The target, a CsoR family transcriptional regulator from Bacillota: MNSEKQVHSHVHDQEQAHSHVHTHEQTQAVLNRMSRAIGHMEAVKRMVEDNRDCSEVLIQIAAVRSAINNIGKLILEDHISHCIVDAVEHGDSQALEDLKNAIEQFVK

The starting design, a 76-residue minibinder: SAEEEEAALLAELRRILKRLFPAIDDLIAAIRKGESKAVQRRAISAALSVNSDLGRIWGKQDDFFDRQQDKFLDRL

Here is the predicted structure of the unmutated complex.
């Protein structure tokens, strides 16, 4: 069952309630990935406490760093998509200027 | 070589970013000029298409980075 692909589309004229449902599902997917990365890092901490081999610990730290990077990219890609749509709906060209700055800072 | 692959990925990312900012600028201009919703929707579609390419190249960069880091850590 893949509920992350809920097809409940945005109902803009209804206080954006459908957008909140779609945004909520996407937020849960991000939060789930964050929880996995946190749990993974907690496991790495225990490996250090247990004097596990340094090479094993470093491999796990690299995996956690990769997971964190992927969370950031997921958030930013989703954010870009929503900002583009929302800015047009509200005529908010300043939000798009702010988006450009955020993209530039993340890709530095 | 790993150096050639990294350079190719960076070049592709730069090309995508060179498309993304103008696509967003076109959308900003369409909003500020009060262009029709049809014009604005075309600008949205263009920007979202470039953003999809960005996601794809970031995935390739992550795969490359993970492979190089694994090689480094295996040598420790």
């Amino acid at each position: 069952m893949n509920s992350e692909k809920q097809v409940h589309s945005h109902v803009h004229d209804q206080e954006q309630a459908h957008s909140h449902v779609h945004t909520h599902e996407q937020t849960q997917a991000v939060l789930n990935r964050m929880s996995r990365a946190i749990g993974h890092m907690e496991a790495v901490k225990r490996m250090v406490e247990d004097n596990r081999d340094c090479s094993e610990v470093l491999i796990q730290i690299a995996a956690v760093r990769s997971a964190i990077n992927n969370i950031g990219k997921l958030i930013l890609e989703d954010h870009i998509s929503h900002c583009i749509v929302d800015a047009v709906e509200h005529g908010d060209s300043q939000a798009l200027e702010d988006l450009k700055n955020a993209i530039e800072q993340f890709v530095k | 070589s790993a150096e050639e692959e990294e350079a190719a990925l960076l070049a592709e990312l730069r090309r995508i970013l060179k498309r993304l900012f103008p696509a967003i600028d076109d959308l900003i201009a369409a909003i500020r000029k009060g262009e029709s919703k049809a014009v604005q929707r075309r600008a949205i579609s263009a920007a979202l298409s470039v953003n999809s390419d960005l996601g794809r190249i970031w995935g390739k960069q992550d795969d490359f980075f993970d492979r190089q880091q694994d090689k480094f850590l295996d040598r420790l």

The site lay mostly along the target's helices. The binder's first helix covered target L96 and I103 and formed salt bridges with E97 and K100. Its second helix ran from target V88 and I84, past the more polar S81, E77 and K73, toward I59. All structures and outcomes described here were computed, and none was measured in an experiment. Each variant was made from the best design so far and compared with it.

## Variant 1: Q40Y

Binder Q40, early in the second helix, rested against target V88. Its substitution by tyrosine was predicted to be tolerated and was not carried forward. Y40 also met V88, while binder I31 lost its contact with that valine, suggesting that the ring merely redistributed the packing.

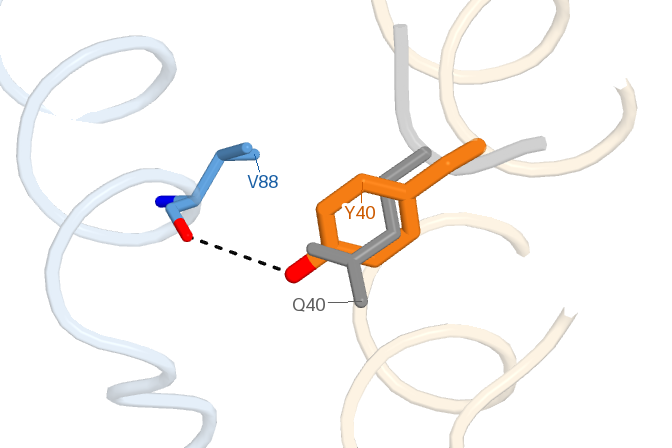
Q40Y beside target V88, with the old side chain in gray, the new one in orange and the target in blue. Here and below, any dashes link polar atoms that lie close in one sampled model; some don't hold up in repeat predictions, and the text doesn't count them.

## Variant 2: L13M + F65Y

Binder L13, in the first helix, had no stable target contact, and F65, in the second, lay against target R65. The pair gave a predicted gain and was kept. M13 still had no steady partner, and Y65 only grazed target S66 and N70. A hydroxyl may suit those polar neighbors, but the contacts explained little, and neither substitution was tested alone.

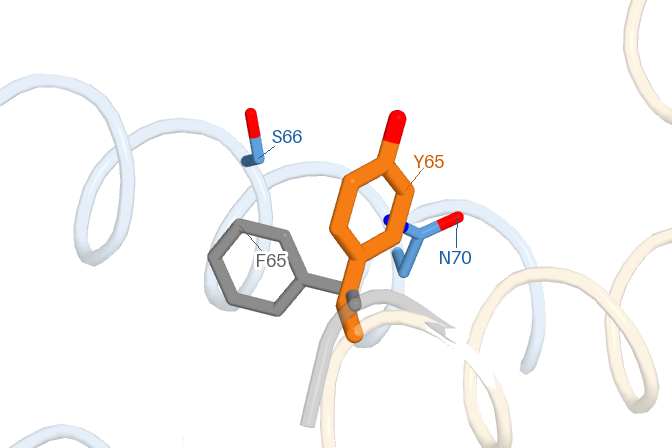
F65Y near target S66 and N70, with the old binder superimposed on the new pose.

## Variant 3: N51L

Leucine replaced binder N51, which touched target I80 and hydrogen-bonded to S81 and the backbone of E77. Predicted binding was reduced, so asparagine stayed. L51 lay against I80 and S81, but its side chain could form no hydrogen bonds, and binder L48 lost target I84. A hydrocarbon of similar size was probably a poor substitute for the amide.

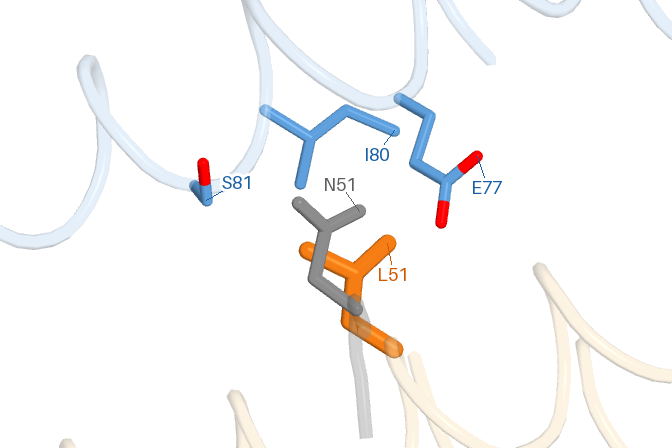
N51L with target E77, I80 and S81.

## Variant 4: M13E

Binder M13, lacking a consistent partner, became glutamate. This was predicted to be advantageous and joined the best design so far. E13 formed a salt bridge with target K73, and binder D66 gained contact with target R33. The likely benefit was an opposite charge within reach of the lysine, which drew an idle position into the interface.

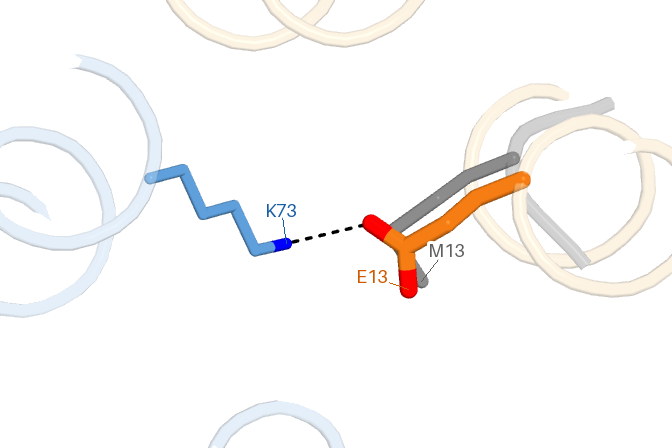
M13E and target K73.

## Variant 5: F72S

Near the end of the second helix, binder F72 lay among target H40, I59, Q60 and A63. Serine left predicted binding essentially unchanged and was not adopted. S72 only brushed H40, Q60 and A63, so the ring's packing had apparently brought little net benefit.

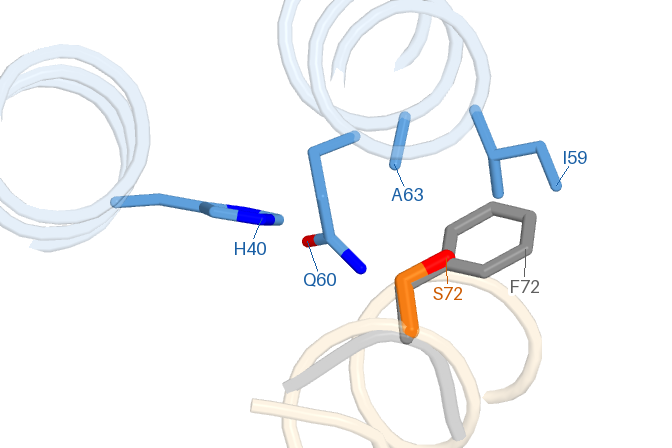
F72S among target H40, I59, Q60 and A63.

## Variant 6: I31T

Threonine replaced binder I31, which met target V88, G91 and S93 from the first helix. The substitution was expected neither to help nor to hurt, and I31 remained. T31 kept G91 and S93 but lost V88, while binder L27 reached target I84, perhaps in compensation.

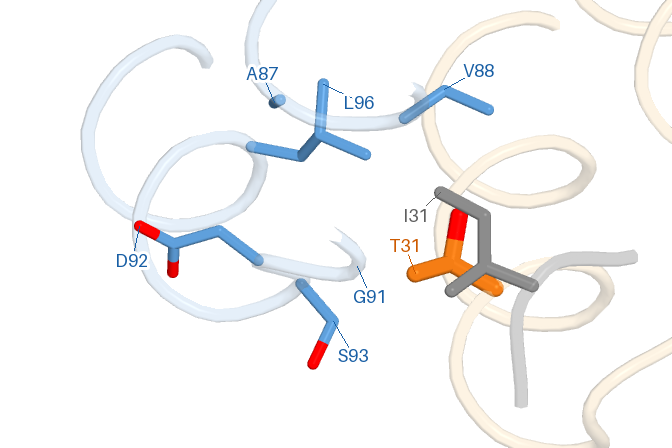
I31T with nearby target residues, including V88, G91 and S93.

## Variant 7: L48M + L54D

In the second helix, binder L48 contacted target S81 and I84, and L54 skimmed target I80. Predicted to be tolerated, the pair was set aside. M48 kept the same partners, and D54 had no steady ones. Binder N51 lost its hydrogen bonds and packing, but binder R56 and the backbone of I57 engaged target E77, and binder L17 met target I103. The new interactions may have offset the lost ones.

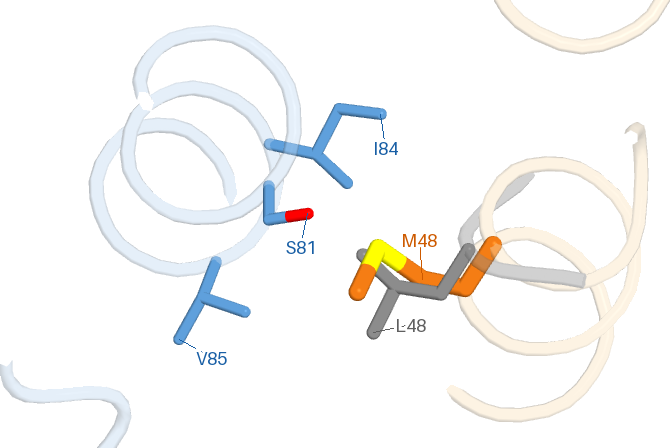
L48M beside target S81, I84 and V85.

## Variant 8: I24V + A47M

Binder I24, in the first helix, touched target K100, and A47, in the second, touched target I84. Together the substitutions were predicted to be damaging and were dropped. V24 met L96 as well as K100, and M47 stayed on I84, but binder L48 lost target S81. Packing may have been disturbed, although neither substitution could be singled out.

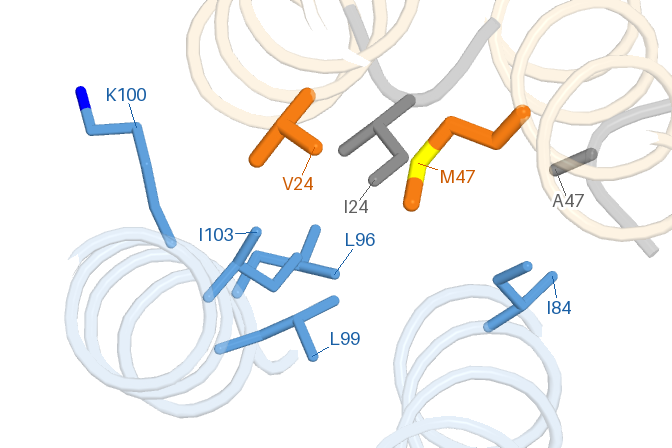
I24V + A47M with target residues including I84, L96 and K100.

## Variant 9: Q69E

Binder Q69, originally against target A62, by now touched and hydrogen-bonded to target H40. Glutamate was predicted to be neutral, and glutamine was retained. E69 preserved these interactions, plausibly because the two side chains have similar reach and either can accept a hydrogen bond.

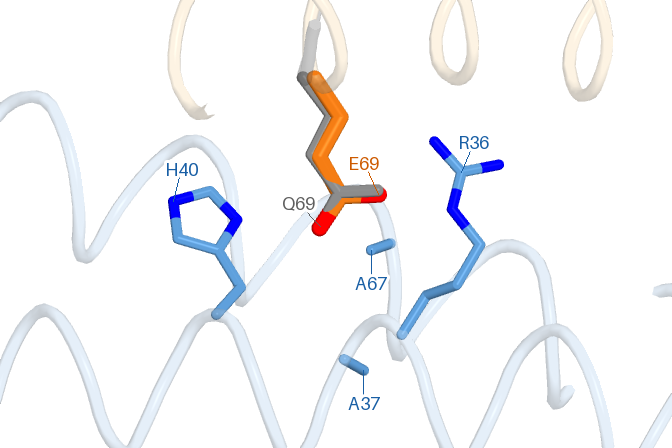
Q69E near target R36, A37, H40 and A67.

## Variant 10: D25Q + W58M

Binder D25 formed a salt bridge with target K100, while W58 spread across target K73, L76 and E77. The result was a predicted loss, and neither substitution was kept. Q25 scarcely reached K100, M58 held only K73, and binder N51 lost its hydrogen bond to target S81. Removing the charge, the broad aromatic surface or both could have been responsible.

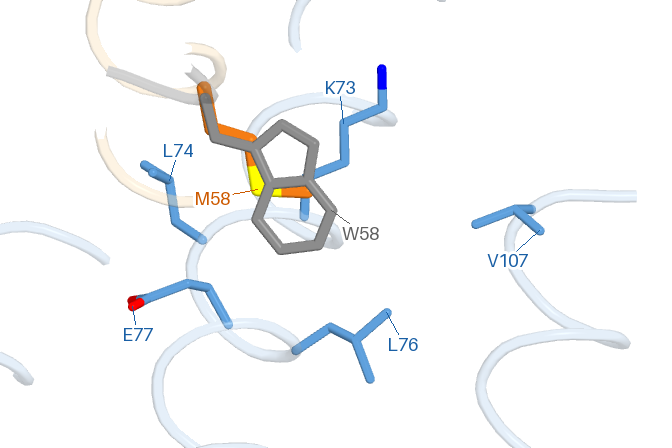
W58M with target residues including K73, L76 and E77.

## Variant 11: E13Y + F72D

Binder E13 paired with target K73, and F72 sat against target H40, I59, Q60 and A63. This combination was expected to hurt and was discarded. Y13 touched K73 without a salt bridge, and D72 kept only Q60. Binder L48 and D66 also lost their packing with target S81 and R33, respectively. Since serine had been tolerated at position 72, the broken charge pair was a likelier cause than the missing ring, though aspartate may have carried its own cost.

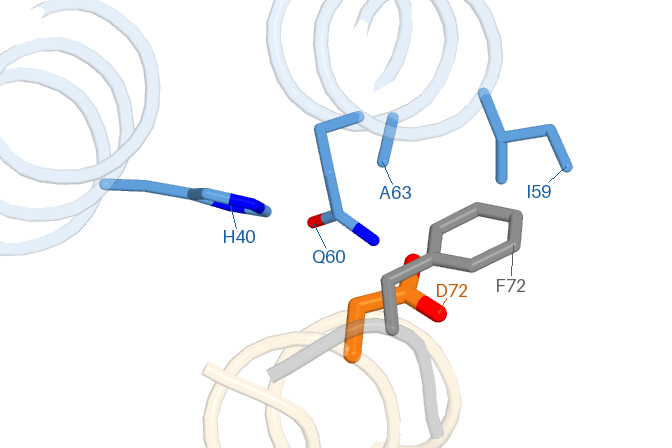
F72D beside target H40, I59, Q60 and A63.

## Variant 12: F72A

Binder F72, still against target H40, I59, Q60 and A63, was shortened to alanine. Predicted binding improved, and the substitution was carried forward. The backbone of A72 hydrogen-bonded to Q60, and binder R75 reached target I59. Small size alone could not explain this, because serine had brought no gain. Alanine's stronger helix preference and nonpolar methyl group may have helped this end settle against the target.

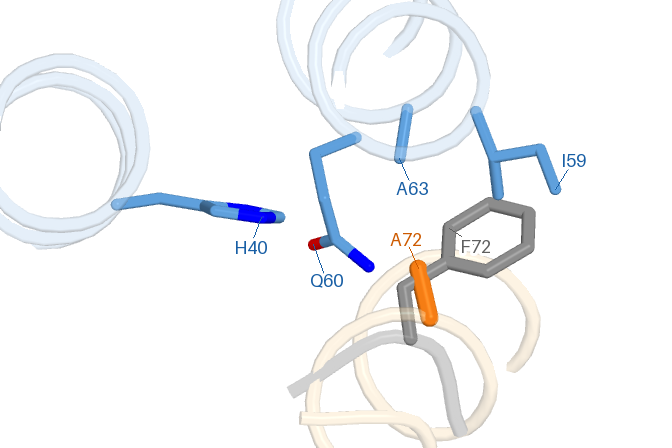
F72A with target H40, I59, Q60 and A63.

## Variant 13: I24R + I44A

Binder I24 leaned on target K100, and I44, in the second helix, on target V88. The pair was predicted to be advantageous and entered the best design so far. R24 hydrogen-bonded to the backbone of target L96 and E97 and lay along L96 and L99, while A44 only grazed I84 and V88.

Binder E13, L17 and L27 gained contact with target V107, I103 and I84, respectively. Binder F21 lost target E104, I31 lost V88, and D25 lost its salt bridge to K100. Arginine's long stem and polar tip may have suited this patch, and alanine may have allowed the helices to resettle, but their contributions were not separated.

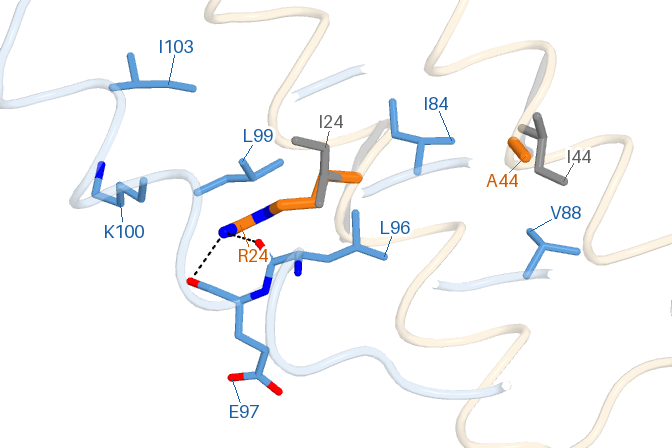
I24R + I44A with target residues including I84, V88, L96, E97 and L99.

## Variant 14: D70E + L76I

Binder D70 formed a salt bridge with target R36, and the terminal L76 touched target M47 and Q60. With predicted binding about the same, the pair was not kept. Both new residues retained those partners, as befitted their similar chemistry, although binder Q69 and R75 lost their packing with target R36 and I59, respectively.

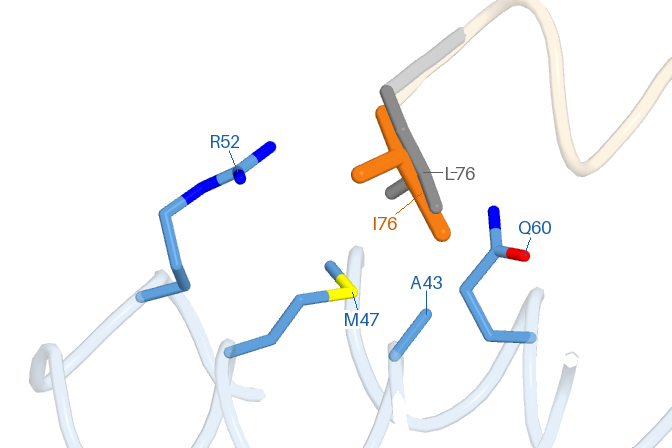
L76I near target A43, M47, R52 and Q60.

## Variant 15: A47F

Phenylalanine replaced binder A47 opposite target I84. The larger residue was predicted to be tolerated, and alanine stayed. F47 reached I80 as well as I84, and binder R32 gained a hydrogen bond to target S93. However, binder W58 lost I80 and Q40 lost target V88, so the ring seemingly traded some contacts for others.

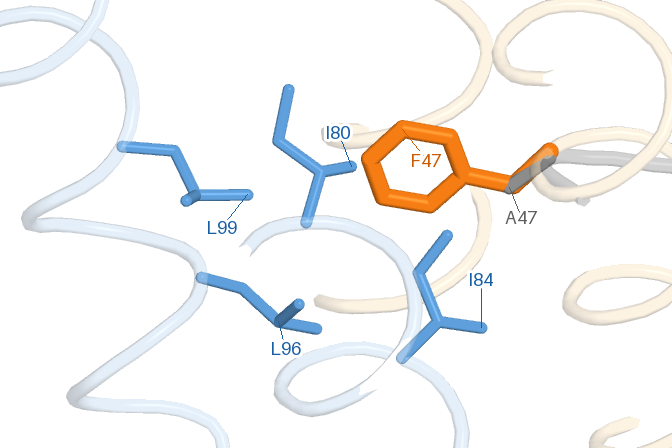
A47F among target I80, I84, L96 and L99.

## Variant 16: K37S

Binder K37, early in the second helix, hydrogen-bonded to the backbone of target V88. Serine produced no clear predicted gain or loss and was not adopted. S37 had no lasting target contact, and binder Q40 also left V88, suggesting that these peripheral interactions contributed little.

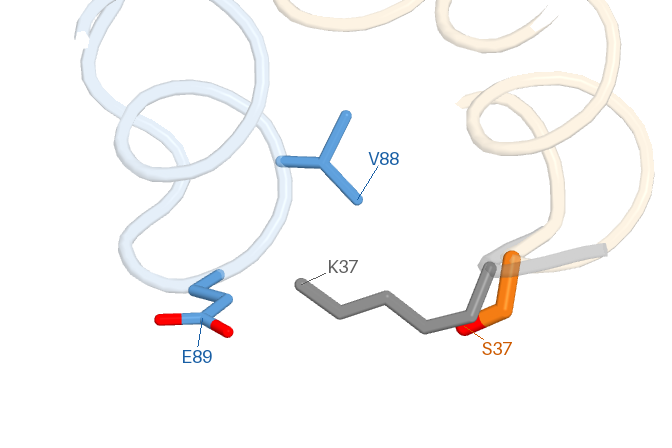
K37S beside target V88 and E89.

## The final design and the target's preferences

The best design overall was variant 12 with I24R + I44A added, that is, variant 13: SAEEEEAALLAEERRILKRLFPARDDLIAAIRKGESKAVQRRAASAALSVNSDLGRIWGKQDDFYDRQQDKALDRL

It differed from the start by L13E + I24R + I44A + F65Y + F72A. Its predicted binding was greatly improved, and its interface was modelled with confidence.

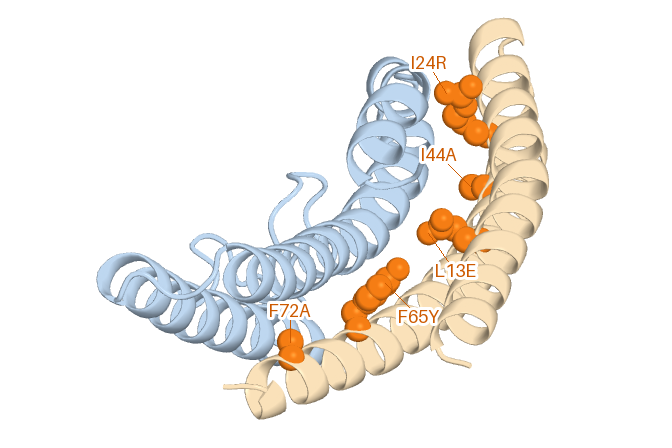
The final complex, with the target in pale blue, the binder in pale orange and the side chains that differ from the start as orange spheres.

The predictions favored a binder that combined hydrophobic coverage with well-placed polar groups. Binder L17, F21, L27, I28 and L48 covered the nonpolar surface formed by target I84, L96, I103 and V107. Acidic binder residues at 62, 66 and 70 complemented target R33 and R36, though most positions in both groups were never varied.

Single substitutions gave the clearest preferences: glutamate at binder position 13 facing target K73, hydrogen-bonding asparagine at 51 facing E77 and S81, and alanine at 72 beside Q60. Support for binder R24 with A44, for Y65 and for retaining W58 came only from paired substitutions.

The predictions argued against leucine at 51 and against I24V + A47M, D25Q + W58M and E13Y + F72D. Binder positions 31, 37 and 69 accepted the alternatives tried, and aromatic bulk at 40 or 47 brought no predicted benefit.